# An antibody Fv against a mycobacterial HicB antitoxin

This site posed a mixed chemical problem. A tryptophan sat among glutamates, a lysine and a serine near the target's N-terminus, with further helical surface and a short strand nearby. A binder had to cover the nonpolar groups while leaving their polar neighbours with either water or a bonding partner.

The target was a type II toxin-antitoxin system HicB family antitoxin from Mycobacteriaceae: MKPEWKASEYSYHIRWSAAERGYVASVAEFPALKSPPKPTPHAAFDALTASVVARLRQLDEDGQPRPEALAQAG

The starting antibody Fv was: VH: QITLKESGPTLVKPTQTLTLTCTFSGFSDIYAILYTSWIRQPPGKALEWLALIISENIKDNNPSLKSRLTVTKDTSKNQVVLTMTNMDPVDTATYYCARGVFRPYFQYWGQGTLVTVSS VL: DIQMTQSPSSLSTSVGDRVTITCRASQGISDELAWYQQKPGKAPKLLIYEASSLQSGVASRFSGSGSGTDFTFTISSLQPEDVATYFCQQMKDYPLTFGQGTKLEIK

Folding the sequences together gives this model.
Amino acid sequence: MKPEWKASEYSYHIRWSAAERGYVASVAEFPALKSPPKPTPHAAFDALTASVVARLRQLDEDGQPRPEALAQAG
Amino acid sequence: QITLKESGPTLVKPTQTLTLTCTFSGFSDIYAILYTSWIRQPPGKALEWLALIISENIKDNNPSLKSRLTVTKDTSKNQVVLTMTNMDPVDTATYYCARGVFRPYFQYWGQGTLVTVSS
Amino acid sequence: DIQMTQSPSSLSTSVGDRVTITCRASQGISDELAWYQQKPGKAPKLLIYEASSLQSGVASRFSGSGSGTDFTFTISSLQPEDVATYFCQQMKDYPLTFGQGTKLEIK
């Protein structure tokens, strides 16, 4: 499965951060990943999904397993 | 309201470069990985996938046309642009832009634009 | 590249008949297949995704089945508005590839 296709299975969250004056996206399956603050929710989401795809590529290159998608673990 | 529309020239001479723009709207409330693709259909023939873009860092071209195709995305204008070099009469087709949500199954299509390559 | 082969290439049948169209993939694609309808002069319309899941707003007479390499698309009772070309698409791997289509006509 291509990393970008797998990235679509993960659980994303977008919130407004008053401290950062922007929208910040996060993903449950990669707790350490956050987007930088962005002017719109969509920009935050796009930045985060790019980071998730890059991290999946790194895991593949390192021979490490990808996280299972929480929504699809049942 | 979700829409996609292709724009660009309808007549191109052999050897020229084709530039097509897909303008989309109505996706701002959809929080998913969006697969924007260019797909063509020669008259009376099968569909052929040309290129796909999610972001400038995540895109792919049909390897049979790889060196001829460039796809770019302008998020501020809600546009995706296809550039195809060295056009030939065999490239005459209806060119579609299409979008898939979560997976590259294309739920949303533009109406298509016929591009004729002729002297 | 994954090649998709459809059968038949054309079909002429009567209103109310059961219609069956098949796609075969040149290698295993699990359930990663979609079915489209295309009417003359129009863009394709997605009917079925993930081999058997009905797209929202699509009539229940359309269905799909199969996994691996062999896939079937069925219209349970043909209606006059179903005259179109039908084709499959695999999304297992790039390049994304389409079947050559099945032209469906009414006698």

Residues are numbered sequentially along each chain, not by an antibody scheme. Nothing was tested at the bench, so all structures and outcomes here are computed predictions.

## The heavy-chain loops along the target's helices

With heavy-chain D60Y/F102R, the modelled interface improved, and this candidate became the running best. In CDR-H2, Asp60 had made no stable contact, whereas tyrosine lay against target Glu4 and hydrogen-bonded to it and to target Arg57. In CDR-H3, Arg102 kept the backbone hydrogen bond to target Ser8 but lacked phenylalanine's packing there. Replacing an acid near a glutamate with a longer, neutral side chain plausibly helped, though neither mutation was tried alone.

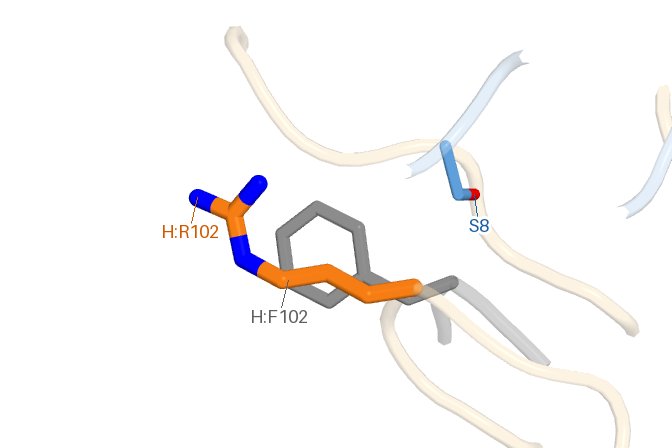
Heavy-chain F102R beside target Ser8, with the old side chain in gray, the new one in orange and the target in blue. Here and below, any dashes link polar atoms that lie close in one sampled model; the text goes by what most predictions agree on, which may be fewer bonds.

Heavy-chain I33V was predicted to bind far worse than the running best. In CDR-H1, isoleucine had rested against target Ala7, Ser8, Phe45 and Thr49, bridging two helices. Valine, just one carbon smaller, reached only Ser8 and Phe45, which suggested that this recess needed to be filled closely.

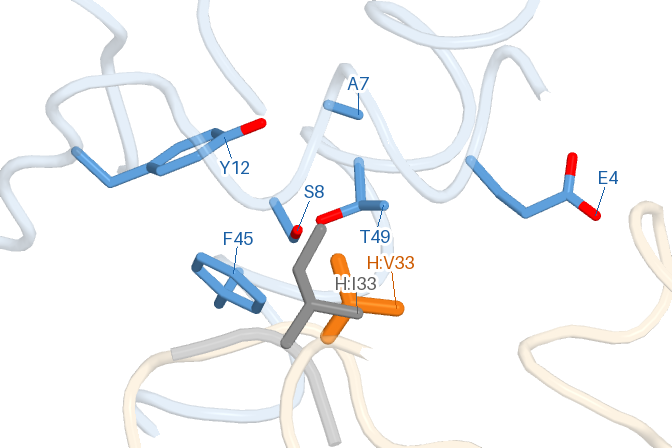
Heavy-chain I33V among target Ala7, Ser8, Phe45 and Thr49.

The modelled interface deteriorated sharply with heavy-chain I33Q/P104W. The candidate could not be placed reliably, so it was unclear what replaced the packing of heavy-chain Ile33 between the helices, or that of CDR-H3 Pro104 on target Trp5. A polar amide in a largely nonpolar recess and a bulky ring in place of proline were both possible causes.

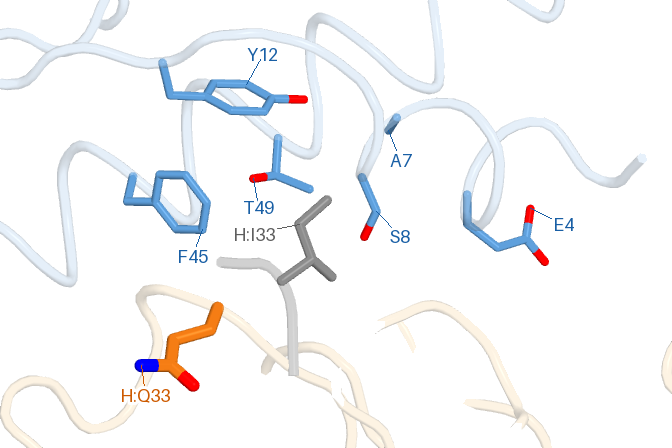
Heavy-chain I33Q laid onto the earlier design's pose, near target Ala7, Ser8, Phe45 and Thr49.

Heavy-chain S55P/Y60R gave much worse predicted binding. The Fv adopted a different pose, in which its Arg60 only grazed target Tyr23 and the former bonds to target Glu4 and Arg57 were gone. Neither serine nor proline at heavy-chain position 55 held a lasting contact. Proline may have distorted CDR-H2, or arginine may have been repelled by target Arg57.

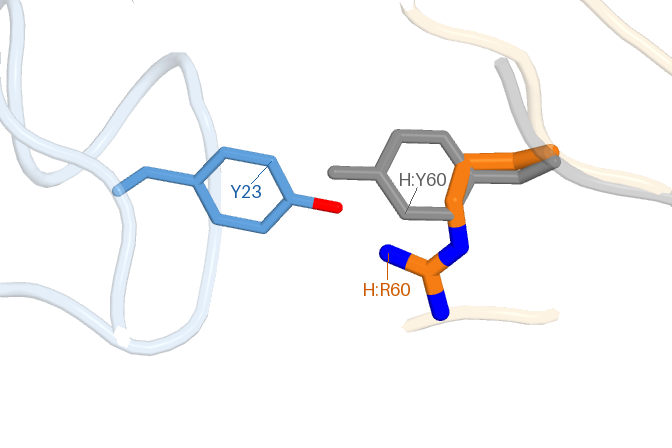
Heavy-chain Y60R near target Tyr23, with the old binder laid onto the new pose.

The candidate carrying heavy-chain S55Y was predicted to bind worse. Unlike serine, the tyrosine hydrogen-bonded to target Thr49 and covered Thr49, Ala50 and Val53, and some packing appeared elsewhere too. However, heavy-chain Ile33 left target Phe45, and heavy-chain Tyr35 lost its hydrogen bonds to target Ser8 and the Glu4 backbone. The new contacts were apparently worth less than those they displaced.

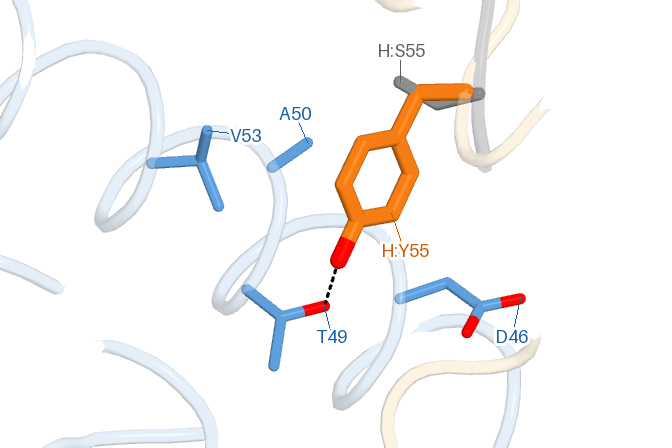
Heavy-chain S55Y beside target Asp46, Thr49, Ala50 and Val53, with the old binder laid onto the new pose.

## Around target Glu4, Ser8 and Glu9

Under heavy-chain R103E, the modelled interface deteriorated. This CDR-H3 arginine had only brushed target Met1, Ser8 and Glu9, and glutamate made no persistent contact at all. Reversing the charge near Glu9 probably turned a loose attraction into repulsion, since charges act even without close packing.

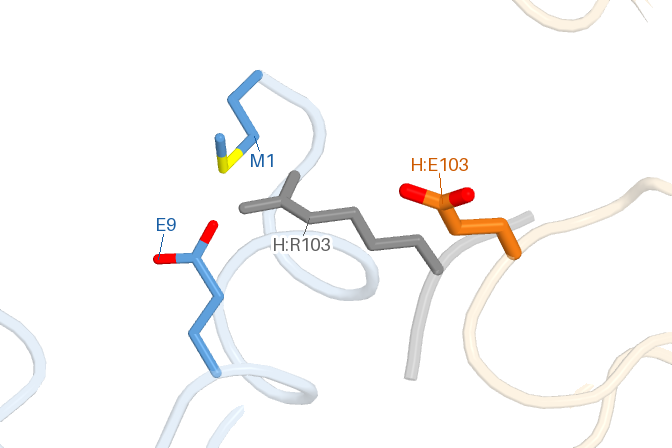
Heavy-chain R103E with target Met1 and Glu9.

Heavy-chain I54L, in CDR-H2, was predicted to bind worse. Both isomers lay against target Glu4, but with leucine the hydrogen bond from heavy-chain Tyr35 to target Ser8 disappeared, although heavy-chain Arg103 gained packing on target Trp5. Moving the side chain's branch point may have disturbed the neighbouring fit.

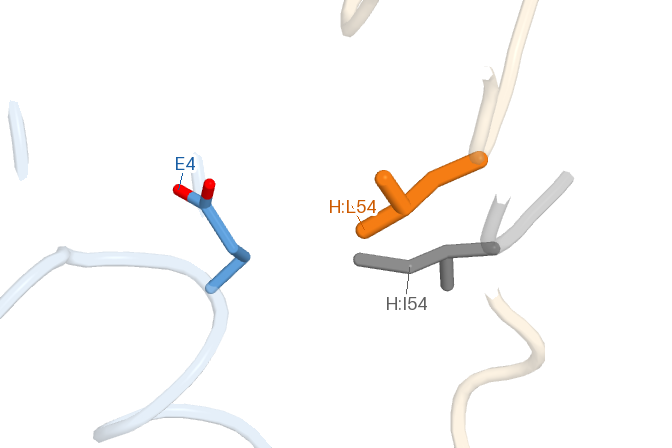
Heavy-chain I54L next to target Glu4.

Heavy-chain Y60F with light-chain K92R left predicted binding about level, and the running best was retained. Phenylalanine still covered target Glu4 but had no hydroxyl to bond with Glu4 or Arg57. In CDR-L3, lysine had skimmed target Met1, Lys2 and Trp5, and arginine skimmed only Lys2. Unless the mutations offset each other, the tyrosine's hydrogen bonds contributed little.

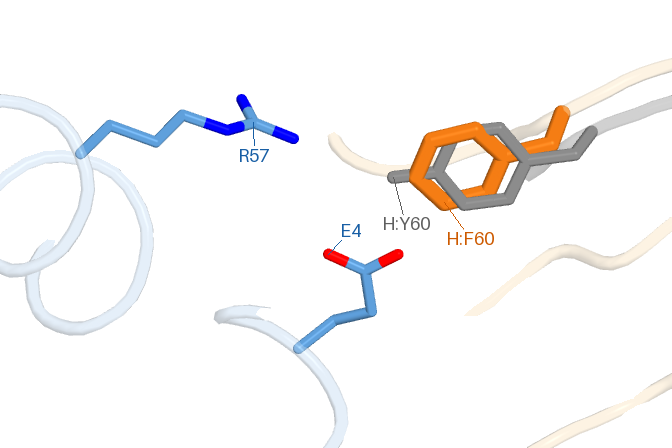
Heavy-chain Y60F with target Glu4 and Arg57.

Predicted binding worsened with heavy-chain Y35W/R102T. Tryptophan preserved the CDR-H1 packing on target Glu4 and Trp5, but not tyrosine's hydrogen bonds to the Glu4 backbone and Ser8. Heavy-chain Thr102 also lost the backbone bond to target Ser8 and scarcely met that residue. Both mutations thus withdrew partners from the same serine, and either could have been responsible.

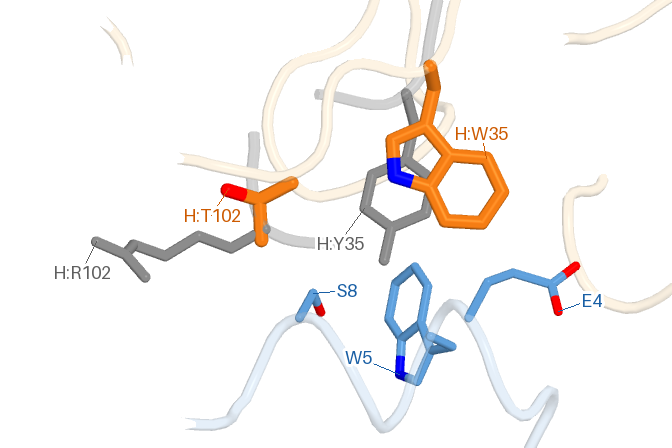
Heavy-chain Y35W/R102T around target Glu4, Trp5 and Ser8.

When heavy-chain P104E was paired with light-chain Y94F, the modelled interface deteriorated. Glutamate touched target Trp5 as proline had. In CDR-L3, phenylalanine stayed against target Lys2 and Trp5 but gave up tyrosine's packing and hydrogen bond with Glu4. The cost may have come from the missing hydroxyl, from adding an acid near an acidic helix, or from losing proline's rigidity.

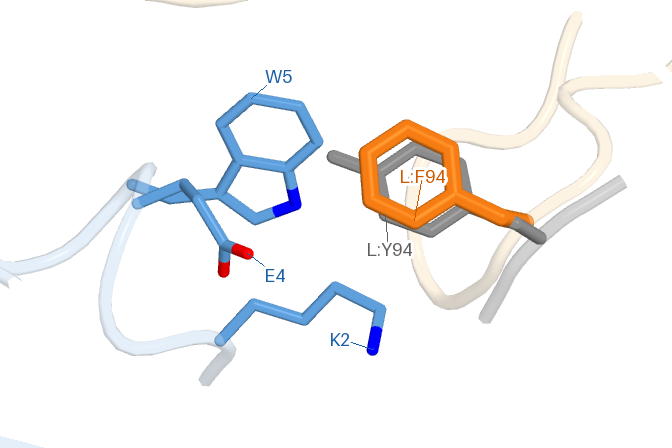
Light-chain Y94F beside target Lys2, Glu4 and Trp5.

Heavy-chain R102S alone was predicted to bind worse. The backbone hydrogen bond to target Ser8 survived, and heavy-chain Arg103 even gained one to the backbone of target Trp5. The contacts did not explain the result, though losing a positive charge near the target's glutamates might have mattered.

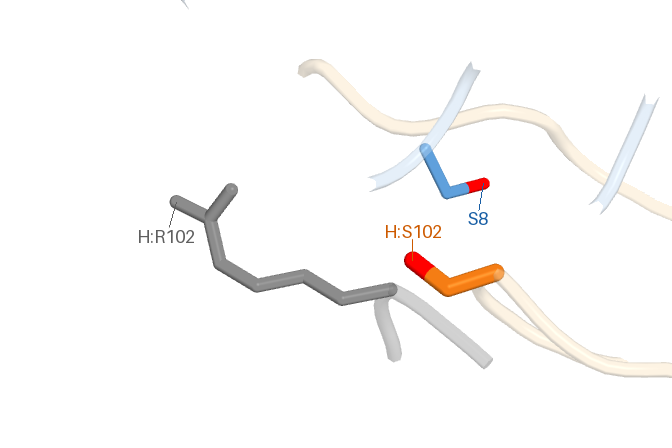
Heavy-chain R102S at target Ser8.

## CDR-L3 and target Trp5

Light-chain M91I was predicted to bind better and was carried into the running best. Methionine had packed against target Trp5, and isoleucine did so while adding a hydrogen bond from its own backbone. Heavy-chain Arg103 also settled against target Met1 and Trp5. The stiffer, β-branched side chain may have held CDR-L3 in a better position around the tryptophan.

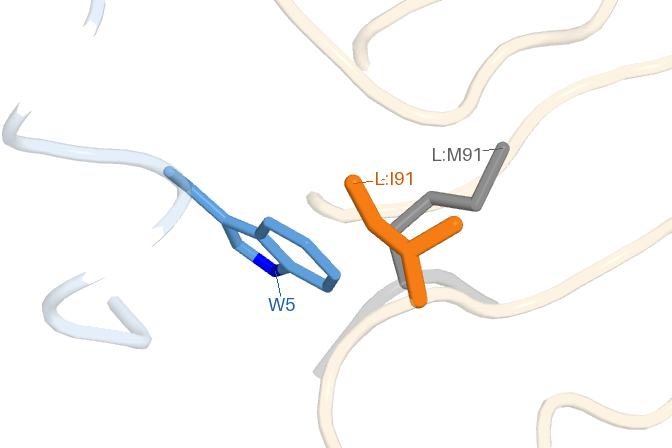
Light-chain M91I against target Trp5.

Combining heavy-chain Y35R with light-chain I91V made the modelled interface deteriorate greatly. Arginine lay along target Trp5 and Ser8 without tyrosine's hydrogen bonds, and the shorter valine had no steady hold on Trp5. Other contacts shifted, with heavy-chain Tyr31 moving from target Ile14 to Phae45 and heavy-chain Ile33 losing Phae45. Both chains seemed to have loosened their grip on the N-terminal helix.

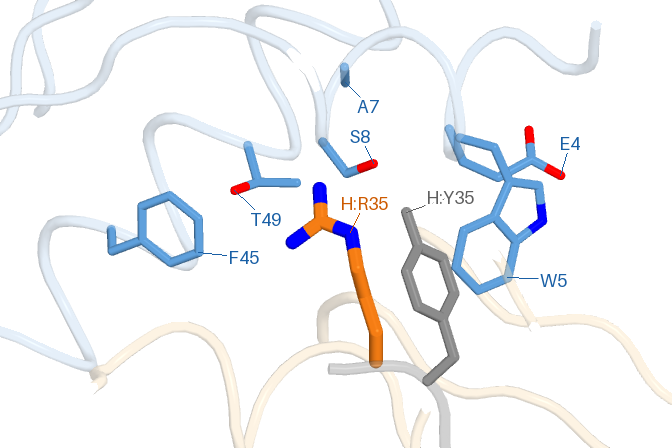
Heavy-chain Y35R with target Glu4, Trp5, Ser8 and nearby residues.

The candidate with heavy-chain I30L and light-chain I91L was predicted to bind much worse. Heavy-chain position 30, in CDR-H1, only brushed target His42 with either residue. Light-chain Leu91 lost the backbone hydrogen bond and most of the packing with target Trp5, and heavy-chain Leu52 also came away from that tryptophan. This pointed toward side-chain shape at light-chain position 91, although the pair did not isolate it.

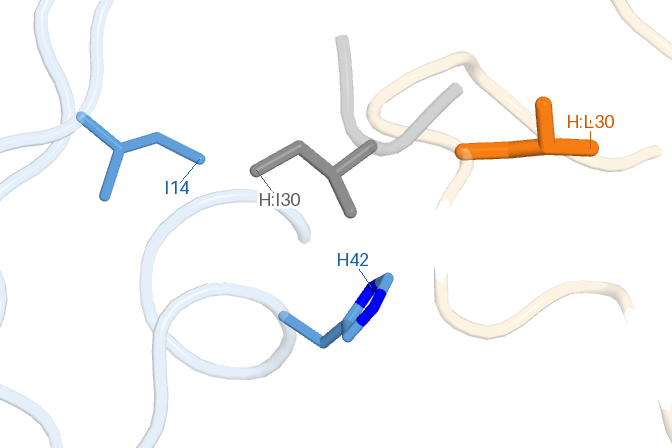
Heavy-chain I30L near target Ile14 and His42.

## CDR-H1 and CDR-H2 across the strand and helices

With heavy-chain L34K/N57D, the modelled interface improved, and both mutations joined the running best. Position 34 in CDR-H1 had no stable target contact before or after, while Asp57 in CDR-H2 rested on target Ala50, which asparagine had hardly reached. Elsewhere, heavy-chain Ile30 gained packing on target Ile14 and His42, and heavy-chain Tyr31 hydrogen-bonded to the Ile14 backbone. The benefit may have been indirect, through the seating of CDR-H1, and could not be assigned to either mutation.

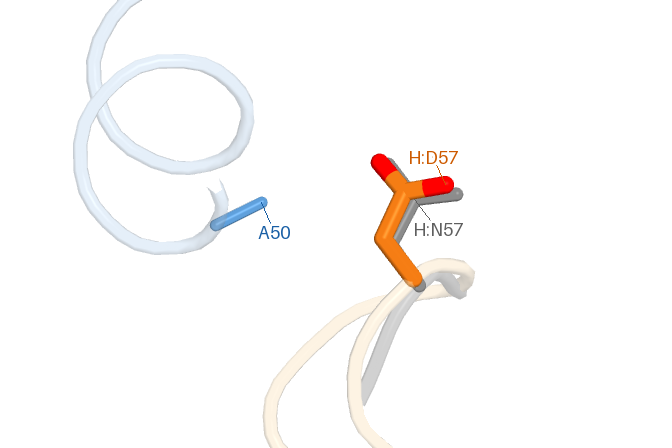
Heavy-chain N57D beside target Ala50.

Heavy-chain D57I/Y60Q made no clear difference to predicted binding and was not carried forward. Isoleucine met target Ala50 as aspartate had. Glutamine gave up tyrosine's contacts with target Glu4 and Arg57, and heavy-chain Ile58 left target Thr49. Both mutated positions appeared fairly tolerant, though a gain at one could have hidden a loss at the other.

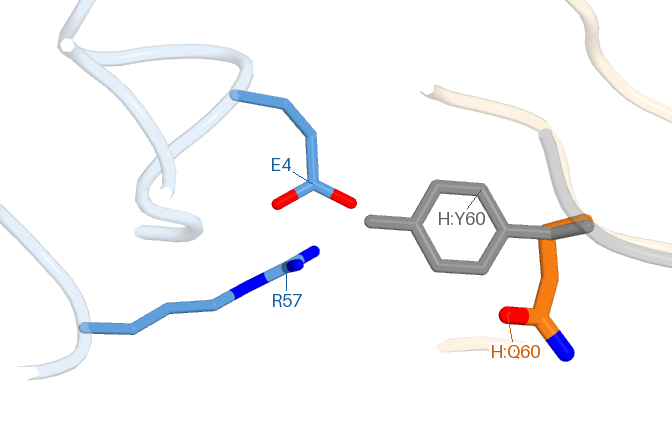
Heavy-chain Y60Q with target Glu4 and Arg57.

Predicted binding fell steeply with heavy-chain Y31V/I54Y. Heavy-chain Tyr31 had stretched along target Tyr12, His13 and Ile14 and bonded to that strand's backbone, whereas valine merely touched Ile14. Heavy-chain Tyr54 stayed on target Glu4, but the bond from heavy-chain Tyr35 to target Ser8 vanished, along with some CDR-H2 packing on target Trp5 and Thr49. Lost reach at the strand and crowding at the helix may both have contributed.

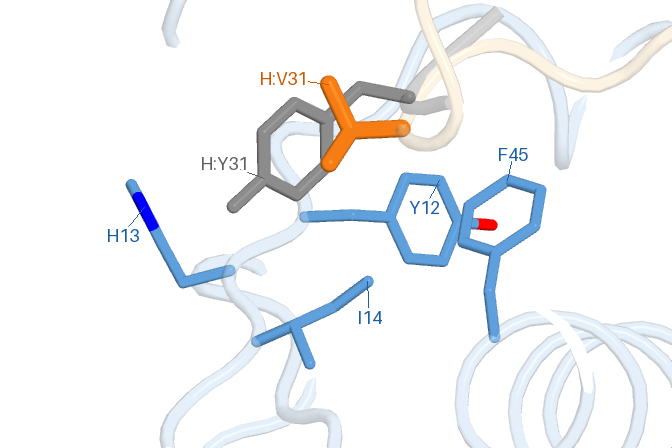
Heavy-chain Y31V by target Tyr12, His13, Ile14 and Phe45.

Heavy-chain Y35A/R103K was predicted to bind far worse. Alanine retained contact with target Trp5 but could not supply tyrosine's hydrogen bonds. Lysine also kept only packing on Trp5, losing arginine's contact with target Met1, its bond to the Trp5 backbone and its salt bridge with Glu9. Light-chain Ile91 lost its backbone bond to Trp5 too. The polar network around this helix had seemingly unravelled, with each mutation's share unknown.

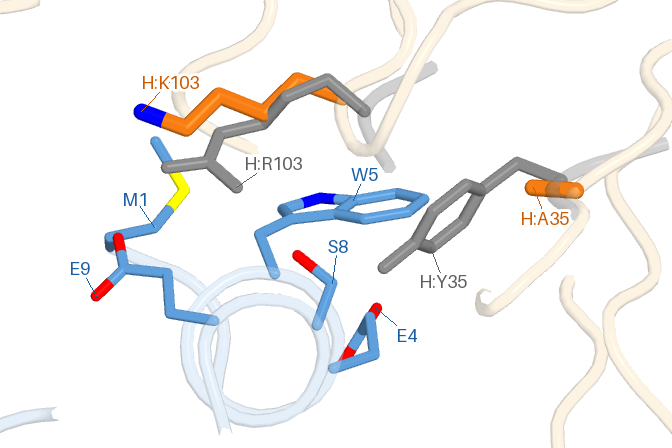
Heavy-chain Y35A/R103K among target Met1, Glu4, Trp5, Ser8 and Glu9.

## The interface as a whole

The best design overall carried heavy-chain L34K/N57D/D60Y/F102R and light-chain M91I. It was predicted to bind far better than the start, and its interface was modelled with confidence.

Its sequence was: VH: QITLKESGPTLVKPTQTLTLTCTFSGFSDIYAIKYTSWIRQPPGKALEWLALIISEDIKYNNPSLKSRLTVTKDTSKNQVVLTMTNMDPVDTATYYCARGVRRPYFQYWGQGTLVTVSS VL: DIQMTQSPSSLSTSVGDRVTITCRASQGISDELAWYQQKPGKAPKLLIYEASSLQSGVASRFSGSGSGTDFTFTISSLQPEDVATYFCQQIKDYPLTFGQGTKLEIK

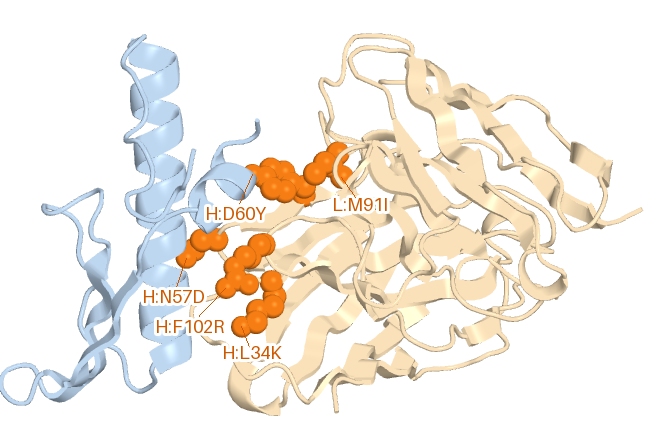
The final complex, with the target in pale blue, the binder in pale orange and side chains that differ from the start as orange spheres.

The predictions favored enclosing target Trp5 while giving its polar neighbours partners. Light-chain position 91 did best with isoleucine, which outperformed methionine, while valine and leucine appeared only in much poorer pairs. Heavy-chain Tyr35 offered both a ring for packing and hydrogen bonds to target Glu4 and Ser8, and every candidate that replaced it or broke those bonds fared worse. Heavy-chain Leu52 and Pro104 and light-chain Tyr94 completed the enclosure. Around it, the models preferred arginine at heavy-chain positions 102 and 103, near the acidic helix, and placed light-chain Asp93 against target Lys2.

Beyond the tryptophan, the predictions favored isoleucine at heavy-chain position 33 to fill the recess between the helices, isoleucine at heavy-chain position 54 and, on paired evidence, a long aromatic residue at heavy-chain position 31 along the strand. Heavy-chain positions 57 and 60 looked more permissive, although the candidate with heavy-chain S55P/Y60R changed pose. The models argued against shrinking or rebranching the closely fitted isoleucines, putting acids at heavy-chain positions 103 or 104, and adding bulk to CDR-H2 at the expense of the hydrogen bonds made by heavy-chain Tyr35.